User: My target is a bacterial MazG-related protein: MNNTEKAFHWIVEILRKCDVPFQVTGGLAARVYGSERPLADIDIDIPEERFEDILPDVQEHITFGPDRFTDENWDLRLLRLNYEGQQIDICGDNMKIRSARTEKWEDCRTNFLASENHDVYGTLVPVITKEDLIDYKRVLDRPVDREDVAAILGRRGS

My starting design is a 65-residue minibinder: QRFKTPEERYEYRKKLFDRNFDYYKEYRDEMSPEQRQRYEKGFERMRSLADPDQREYLAEQKAKQ

How does it sit?

Expert: Binder helix 1 lies across target Pro21, Pro47 and Leu113, with salt bridges to Asp19, Glu49 and Asp93. Helix 2 reaches the target's 111–113 loop and acidic Asp132 and Asp135. All structures and outcomes here are computed, and none has been confirmed by experiment.

User: Each round swaps residues in the parent, the best binder so far. First is Arg13Trp + Tyr23Met, in helix 1. Arg13 has no steady contact; Tyr23 lies against target Asp107 and Arg109, hydrogen-bonding to the Asp107 backbone. Does this tend to improve or spoil binding?

Expert: It is predicted to improve it, and becomes the parent. Trp13 meets target Pro21, Phe112 and Leu113, while Met23 keeps both neighbours without the hydrogen bond. Covering that nonpolar patch may help, though either swap could be responsible.

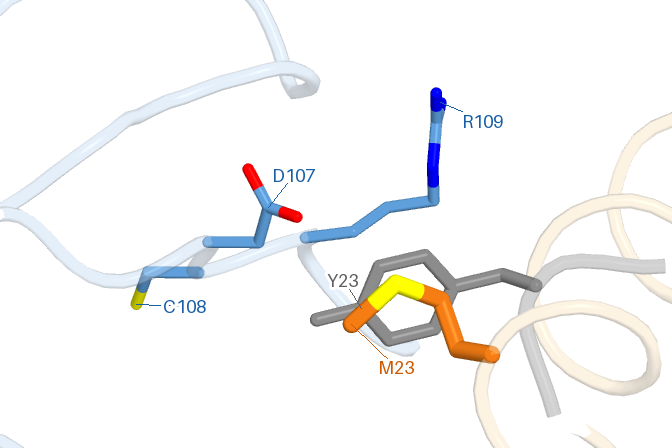
Tyr23Met, old side chain gray and new orange, with target Asp107, Cys108 and Arg109 in blue. Only one of the repeated predictions is pictured each time, with dashes for its possible hydrogen bonds; the description keeps to bonds found in a majority of the models.

User: In helix 1, Arg9 pairs with target Asp19 and Leu16 rests on Pro21 and Pro47; helix 2's Met46 touches target Leu113. Is Arg9Ile + Leu16Asn + Met46Val worth synthesizing for tighter binding?

Expert: No, predicted binding is far worse, with no reliable placement. Removing a salt bridge, putting a polar group against prolines and shortening Met46 could each contribute.

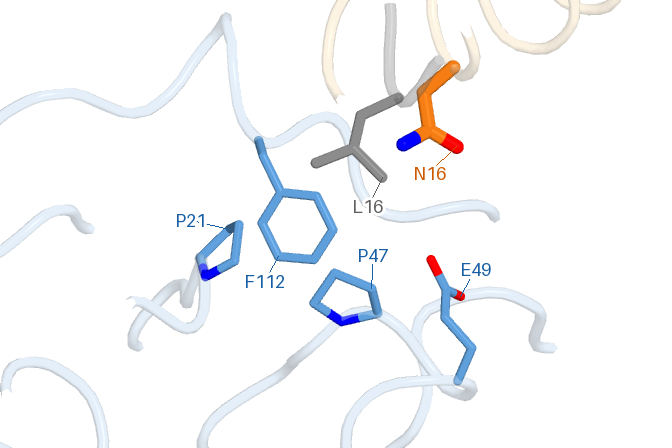
Leu16Asn with target Pro21, Pro47, Glu49 and Phe112.

User: Helix 1's Tyr12 sits against target Pro21, Pro47, Glu49 and Arg50, hydrogen-bonding to Glu49. Is Tyr12Trp beneficial, detrimental or neutral?

Expert: Strongly detrimental in the prediction. No dependable pose emerges; perhaps this parent accommodates the larger ring poorly.

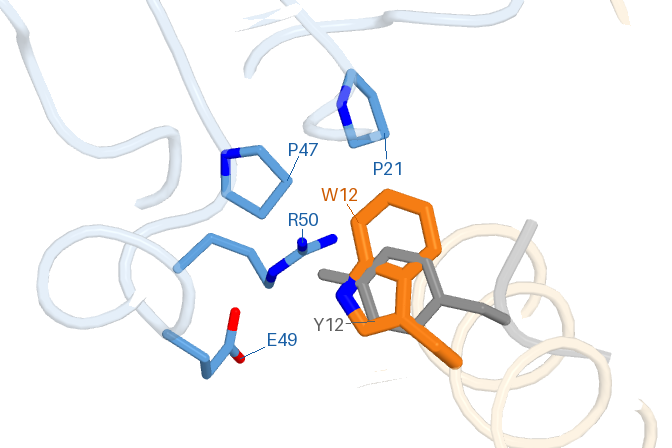
Tyr12Trp with target Pro21, Pro47, Glu49 and Arg50.

User: Trp13 covers target Pro21, Phe112 and Leu113, and Tyr12 is as before. Gain, loss or no change from Tyr12Trp + Trp13Arg?

Expert: A large predicted loss, with uncertain docking. Restoring Arg13 fails to rescue Trp12, so adjacent tryptophans are unlikely to be the whole problem.

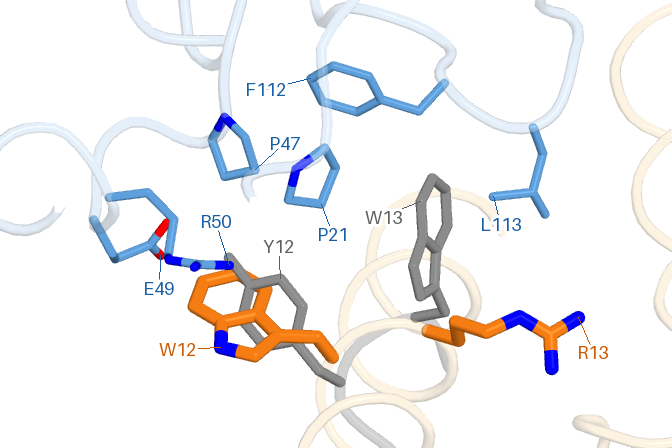
Tyr12Trp + Trp13Arg with target Pro21, Pro47, Glu49, Arg50, Phe112 and Leu113.

User: Gln35, in helix 2, just grazes target Asp135. Would Gln35Arg be a gain or a loss?

Expert: A predicted gain, making this the parent. Arg35 forms a salt bridge with target Glu106, suggesting that a long, positive side chain suits these acidic surroundings. Binder Lys15 also pairs with target Glu49, and Tyr12 now hydrogen-bonds to Arg50.

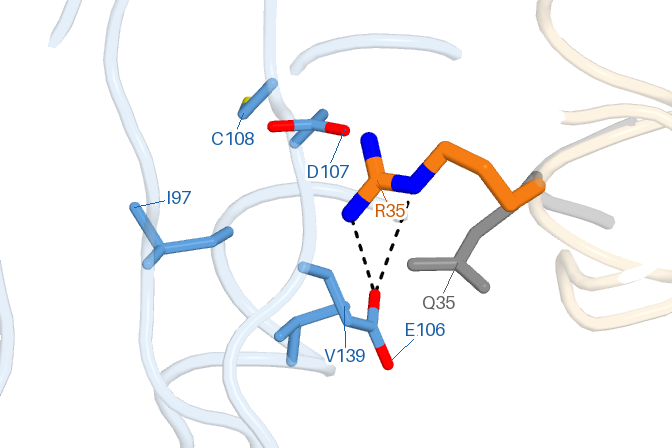
Gln35Arg with target Glu106, Asp107 and Cys108.

User: Tyr12 also still touches target Pro21. With Lys15 holding that helix 1 salt bridge, does Tyr12Trp + Lys15Glu improve or spoil binding?

Expert: It is predicted to spoil it badly, leaving no trustworthy pose. Glu15 might repel target Glu49, but Trp12 has already fared poorly alone.

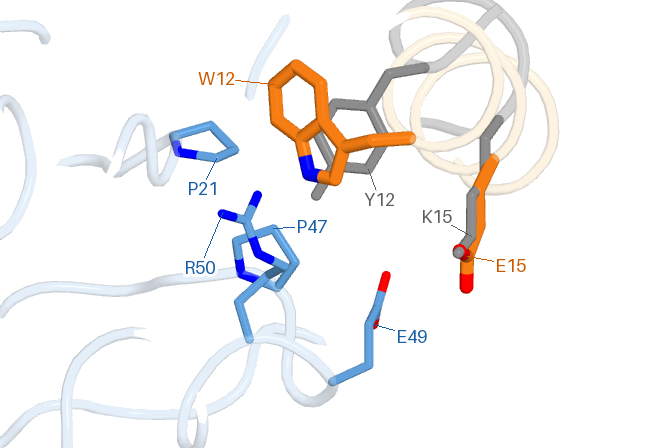
Tyr12Trp + Lys15Glu with target Pro21, Pro47, Glu49 and Arg50.

User: Is Tyr12Trp + Gln37Ala + Pro52Glu worth making? Tyr12 meets target Pro21 and Arg50; Gln37 in helix 2 and Pro52 in helix 3 have no lasting contacts.

Expert: No, expected binding is much worse and the placement unclear. Trp12 is the likeliest cause, as only that swap alters a contact residue.

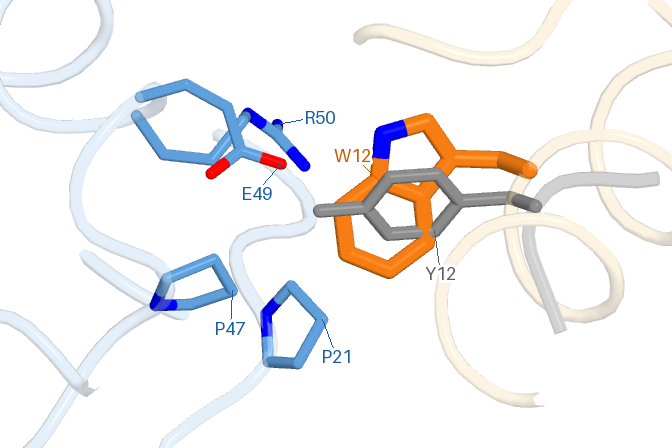
Tyr12Trp with target Pro21, Pro47, Glu49 and Arg50.

User: Helix 1's Arg19 bridges target Glu49 and Asp93, beside the like-charged Arg109. Choose a label for Arg19Pro: beneficial, detrimental or neutral.

Expert: Detrimental, by a wide predicted margin, with no convincing pose. Proline removes the charge serving both acids and may also kink the helix.

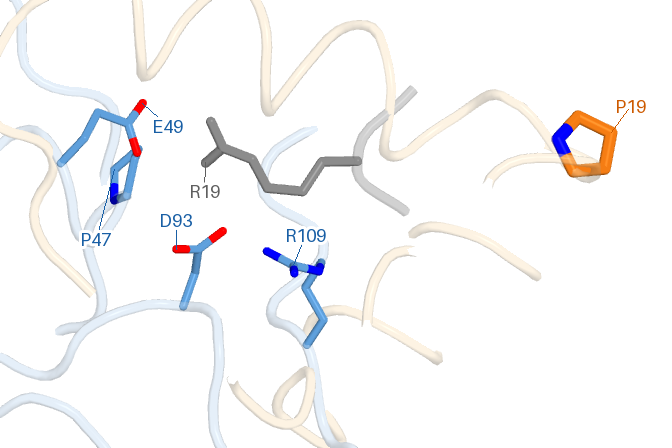
Arg19Pro with target Pro47, Glu49, Asp93 and Arg109.

User: Gain, loss or no change from Tyr12Trp + Asp18Glu? Tyr12 contacts target Pro21 and Arg50, while helix 1's Asp18 has no regular partner.

Expert: A heavy computed loss, without a settled pose. Asp18Glu is conservative, so suspicion again falls on Trp12 in this setting.

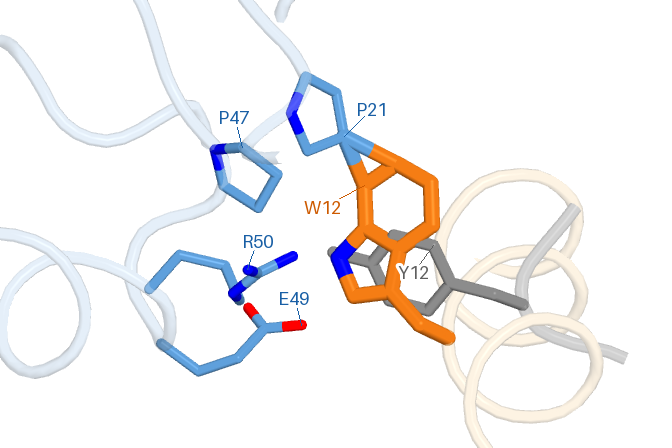
Tyr12Trp with target Pro21, Pro47, Glu49 and Arg50.

User: Lys15 pairs with target Glu49. Helix 2's Arg45 hydrogen-bonds to the target backbone at Ala114 and Ser115 and touches Glu116. Would Lys15Glu + Arg45Gln be a gain or a loss?

Expert: A large predicted loss. Glu15 has no steady contact, and Gln45 only brushes target Leu113 and Ala114. Losing the salt bridge, the backbone bonds or both probably explains it.

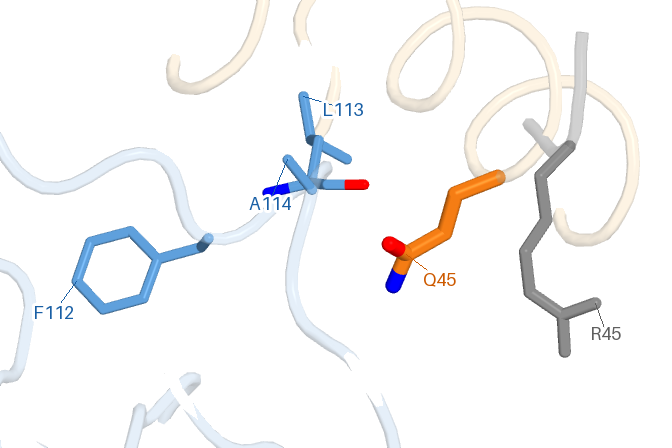
Arg45Gln with target Phe112, Leu113 and Ala114.

User: Gln1, in the opening loop, grazes target Asp19, and helix 1's Phe17 grazes Leu113. Does Gln1Asp + Phe17Leu help or hurt?

Expert: It is predicted to hurt greatly, giving no reliable pose. Such light contacts do not explain that, though Asp1 might repel target Asp19.

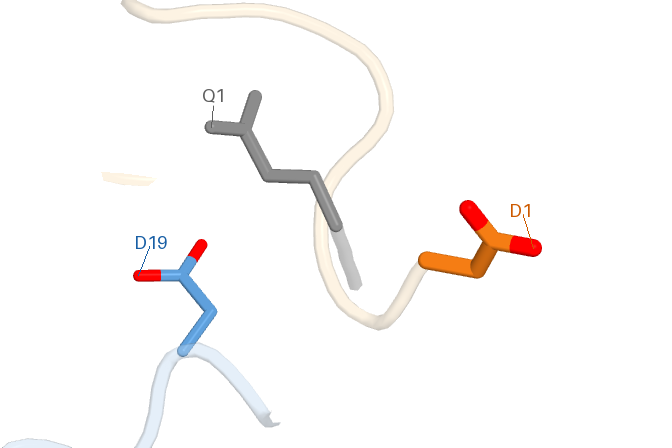
Gln1Asp with target Asp19.

User: Arg19 holds target Glu49 and Asp93, and Arg45 the backbone at Ala114 and Ser115. Helix 2's Leu49 skims target Leu113 and Ser115. Is Arg19Glu + Arg45Lys + Leu49Phe worth synthesizing?

Expert: No, modelled binding is far worse and the docking uncertain. Glu19 would face two acids, a plausible cause, although the swaps cannot be separated.

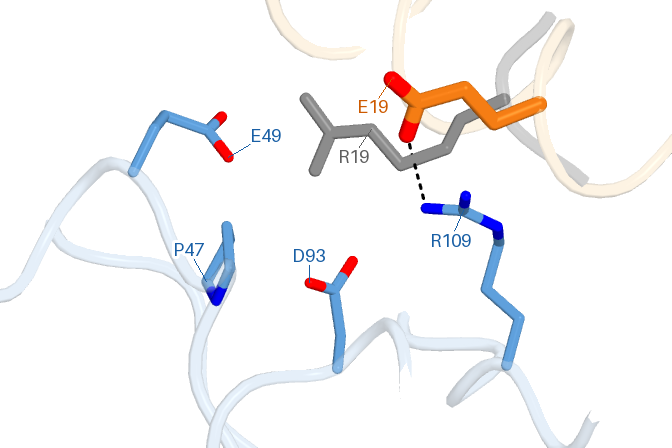
Arg19Glu with target Pro47, Glu49, Asp93 and Arg109.

User: Tyr12 engages target Pro21 and Arg50; Tyr10 in helix 1 and Tyr57 in helix 3 lack steady contacts. Which label fits Tyr10Phe + Tyr12Trp + Tyr57Ser?

Expert: Severely detrimental, as predicted binding goes, with no clear placement. The accompanying swaps apparently do not offset Trp12's effect here.

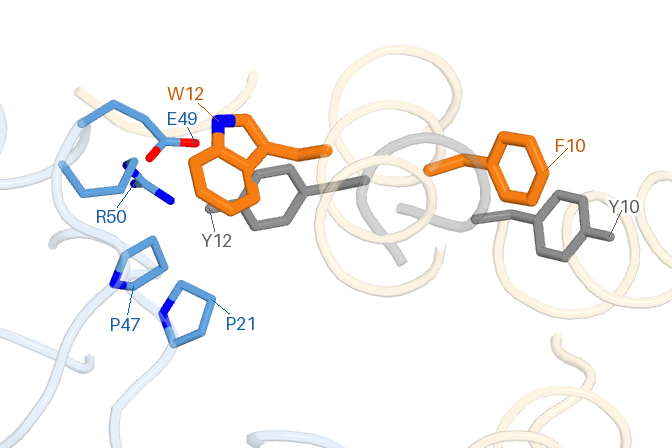
Tyr10Phe + Tyr12Trp with target Pro21, Pro47, Glu49 and Arg50.

User: Arg19 still bridges target Glu49 and Asp93. Gain, loss or no change from Arg19Tyr?

Expert: A steep predicted loss, with no dependable pose. Tyrosine fits a helix far better than proline, so the missing positive charge looks like the shared problem.

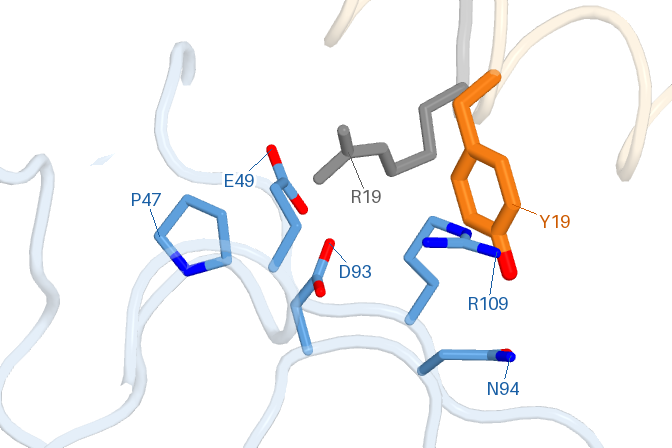
Arg19Tyr with target Pro47, Glu49, Asp93 and Arg109.

User: Tyr12 touches target Pro21 and Arg50; helix 2's Phe43 and Ser48 have no steady partners. Would Tyr12Trp + Phe43Ala + Ser48Ala be a gain or a loss?

Expert: A large predicted gain, and the new parent. The binder shifts: Trp12 lies against target Pro21, Pro47, Glu49 and Arg50, hydrogen-bonding to Glu49. Ala43 meets target Leu113, while Ala48 makes no steady contact. Binder Arg2 and Phe3 reach target Arg50, and Lys15 loses its salt bridge. Trimming Phe43 may permit a seating that suits tryptophan, but neither alanine swap is tested alone.

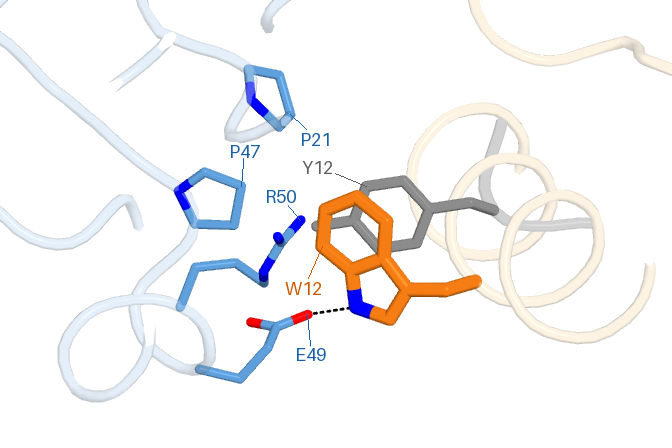
Tyr12Trp with target Pro21, Pro47, Glu49 and Arg50.

User: Arg2, in the opening loop, pairs with target Asp53 and bonds to the Glu49 backbone. Arg35 now bridges target Asp132 and Asp135, and Met46 rests on Phe112 and Leu113. Does Arg2Tyr + Arg35His + Met46Glu improve or spoil binding?

Expert: It is predicted to spoil it considerably. Tyr2 touches target Cys18 instead, His35 keeps only a contact with Glu131, and Glu46 only Leu113. Lost salt bridges and a charge on the nonpolar patch could all contribute.

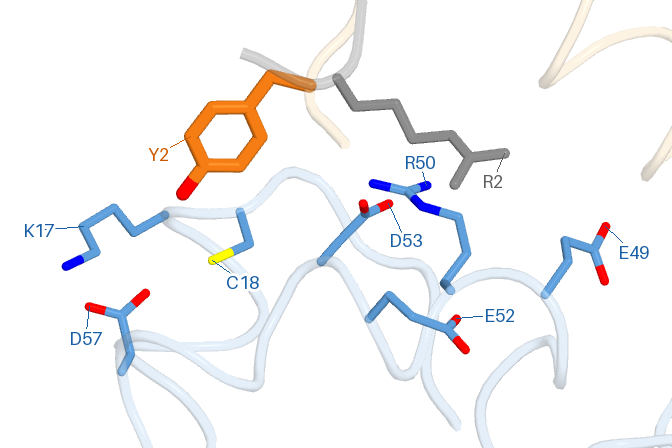
Arg2Tyr with target Cys18, Glu49, Arg50 and Asp53.

User: Helix 1's Met23 lies against target Arg109 and Asn111. Is Met23Tyr worth making?

Expert: No, predicted binding is much worse. Tyr23 keeps only target Arg109, and binder Arg35 loses its bridge to Asp135. Flexible methionine seems to fit this pose better than a rigid ring.

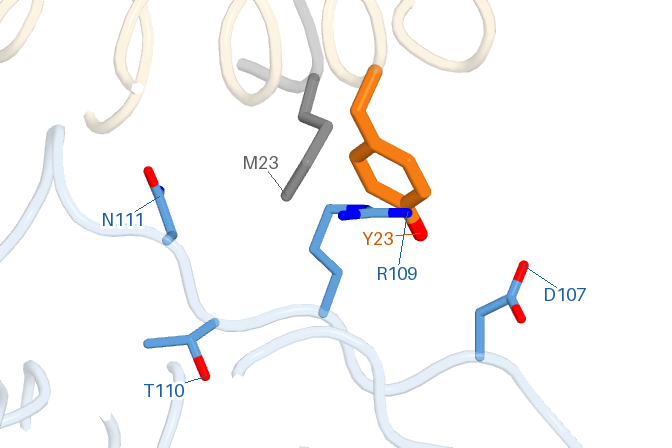
Met23Tyr with target Asp107, Arg109, Thr110 and Asn111.

User: Which design is best overall?

Expert: The current parent, carrying Tyr12Trp + Arg13Trp + Tyr23Met + Gln35Arg + Phe43Ala + Ser48Ala, has a confidently modelled interface and far better predicted binding than the start: QRFKTPEERYEWWKKLFDRNFDMYKEYRDEMSPERRQRYEKGAERMRALADPDQREYLAEQKAKQ

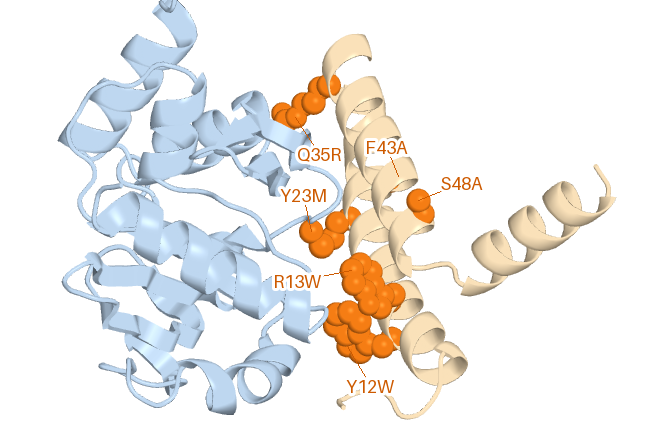
The final complex, target pale blue and binder pale orange, with changed side chains as orange spheres.

User: What does this target want from a binder?

Expert: The predictions favor a nonpolar centre flanked by positive charges. Binder Trp12, Trp13 and Leu16 cover the target's Pro21 and Pro47 patch, while Phe17, Phe21, Tyr39, Ala43 and Met46 surround its Leu113. Binder Asn20 and Arg45 hydrogen-bond to the target backbone nearby.

Arginines at binder positions 2, 9, 19, 35 and 38 pair with target acids. Single swaps support Arg19, Arg35 and flexible Met23 most directly; the other preferences rest on contacts or combined swaps.

The predictions argue against removing the charge at 19 and, less conclusively, against acids at 15 or 46, a polar residue at 16 or shortening Arg45. Trp12 depends on context: it is favored only alongside Ala43 and Ala48, so keep those three together.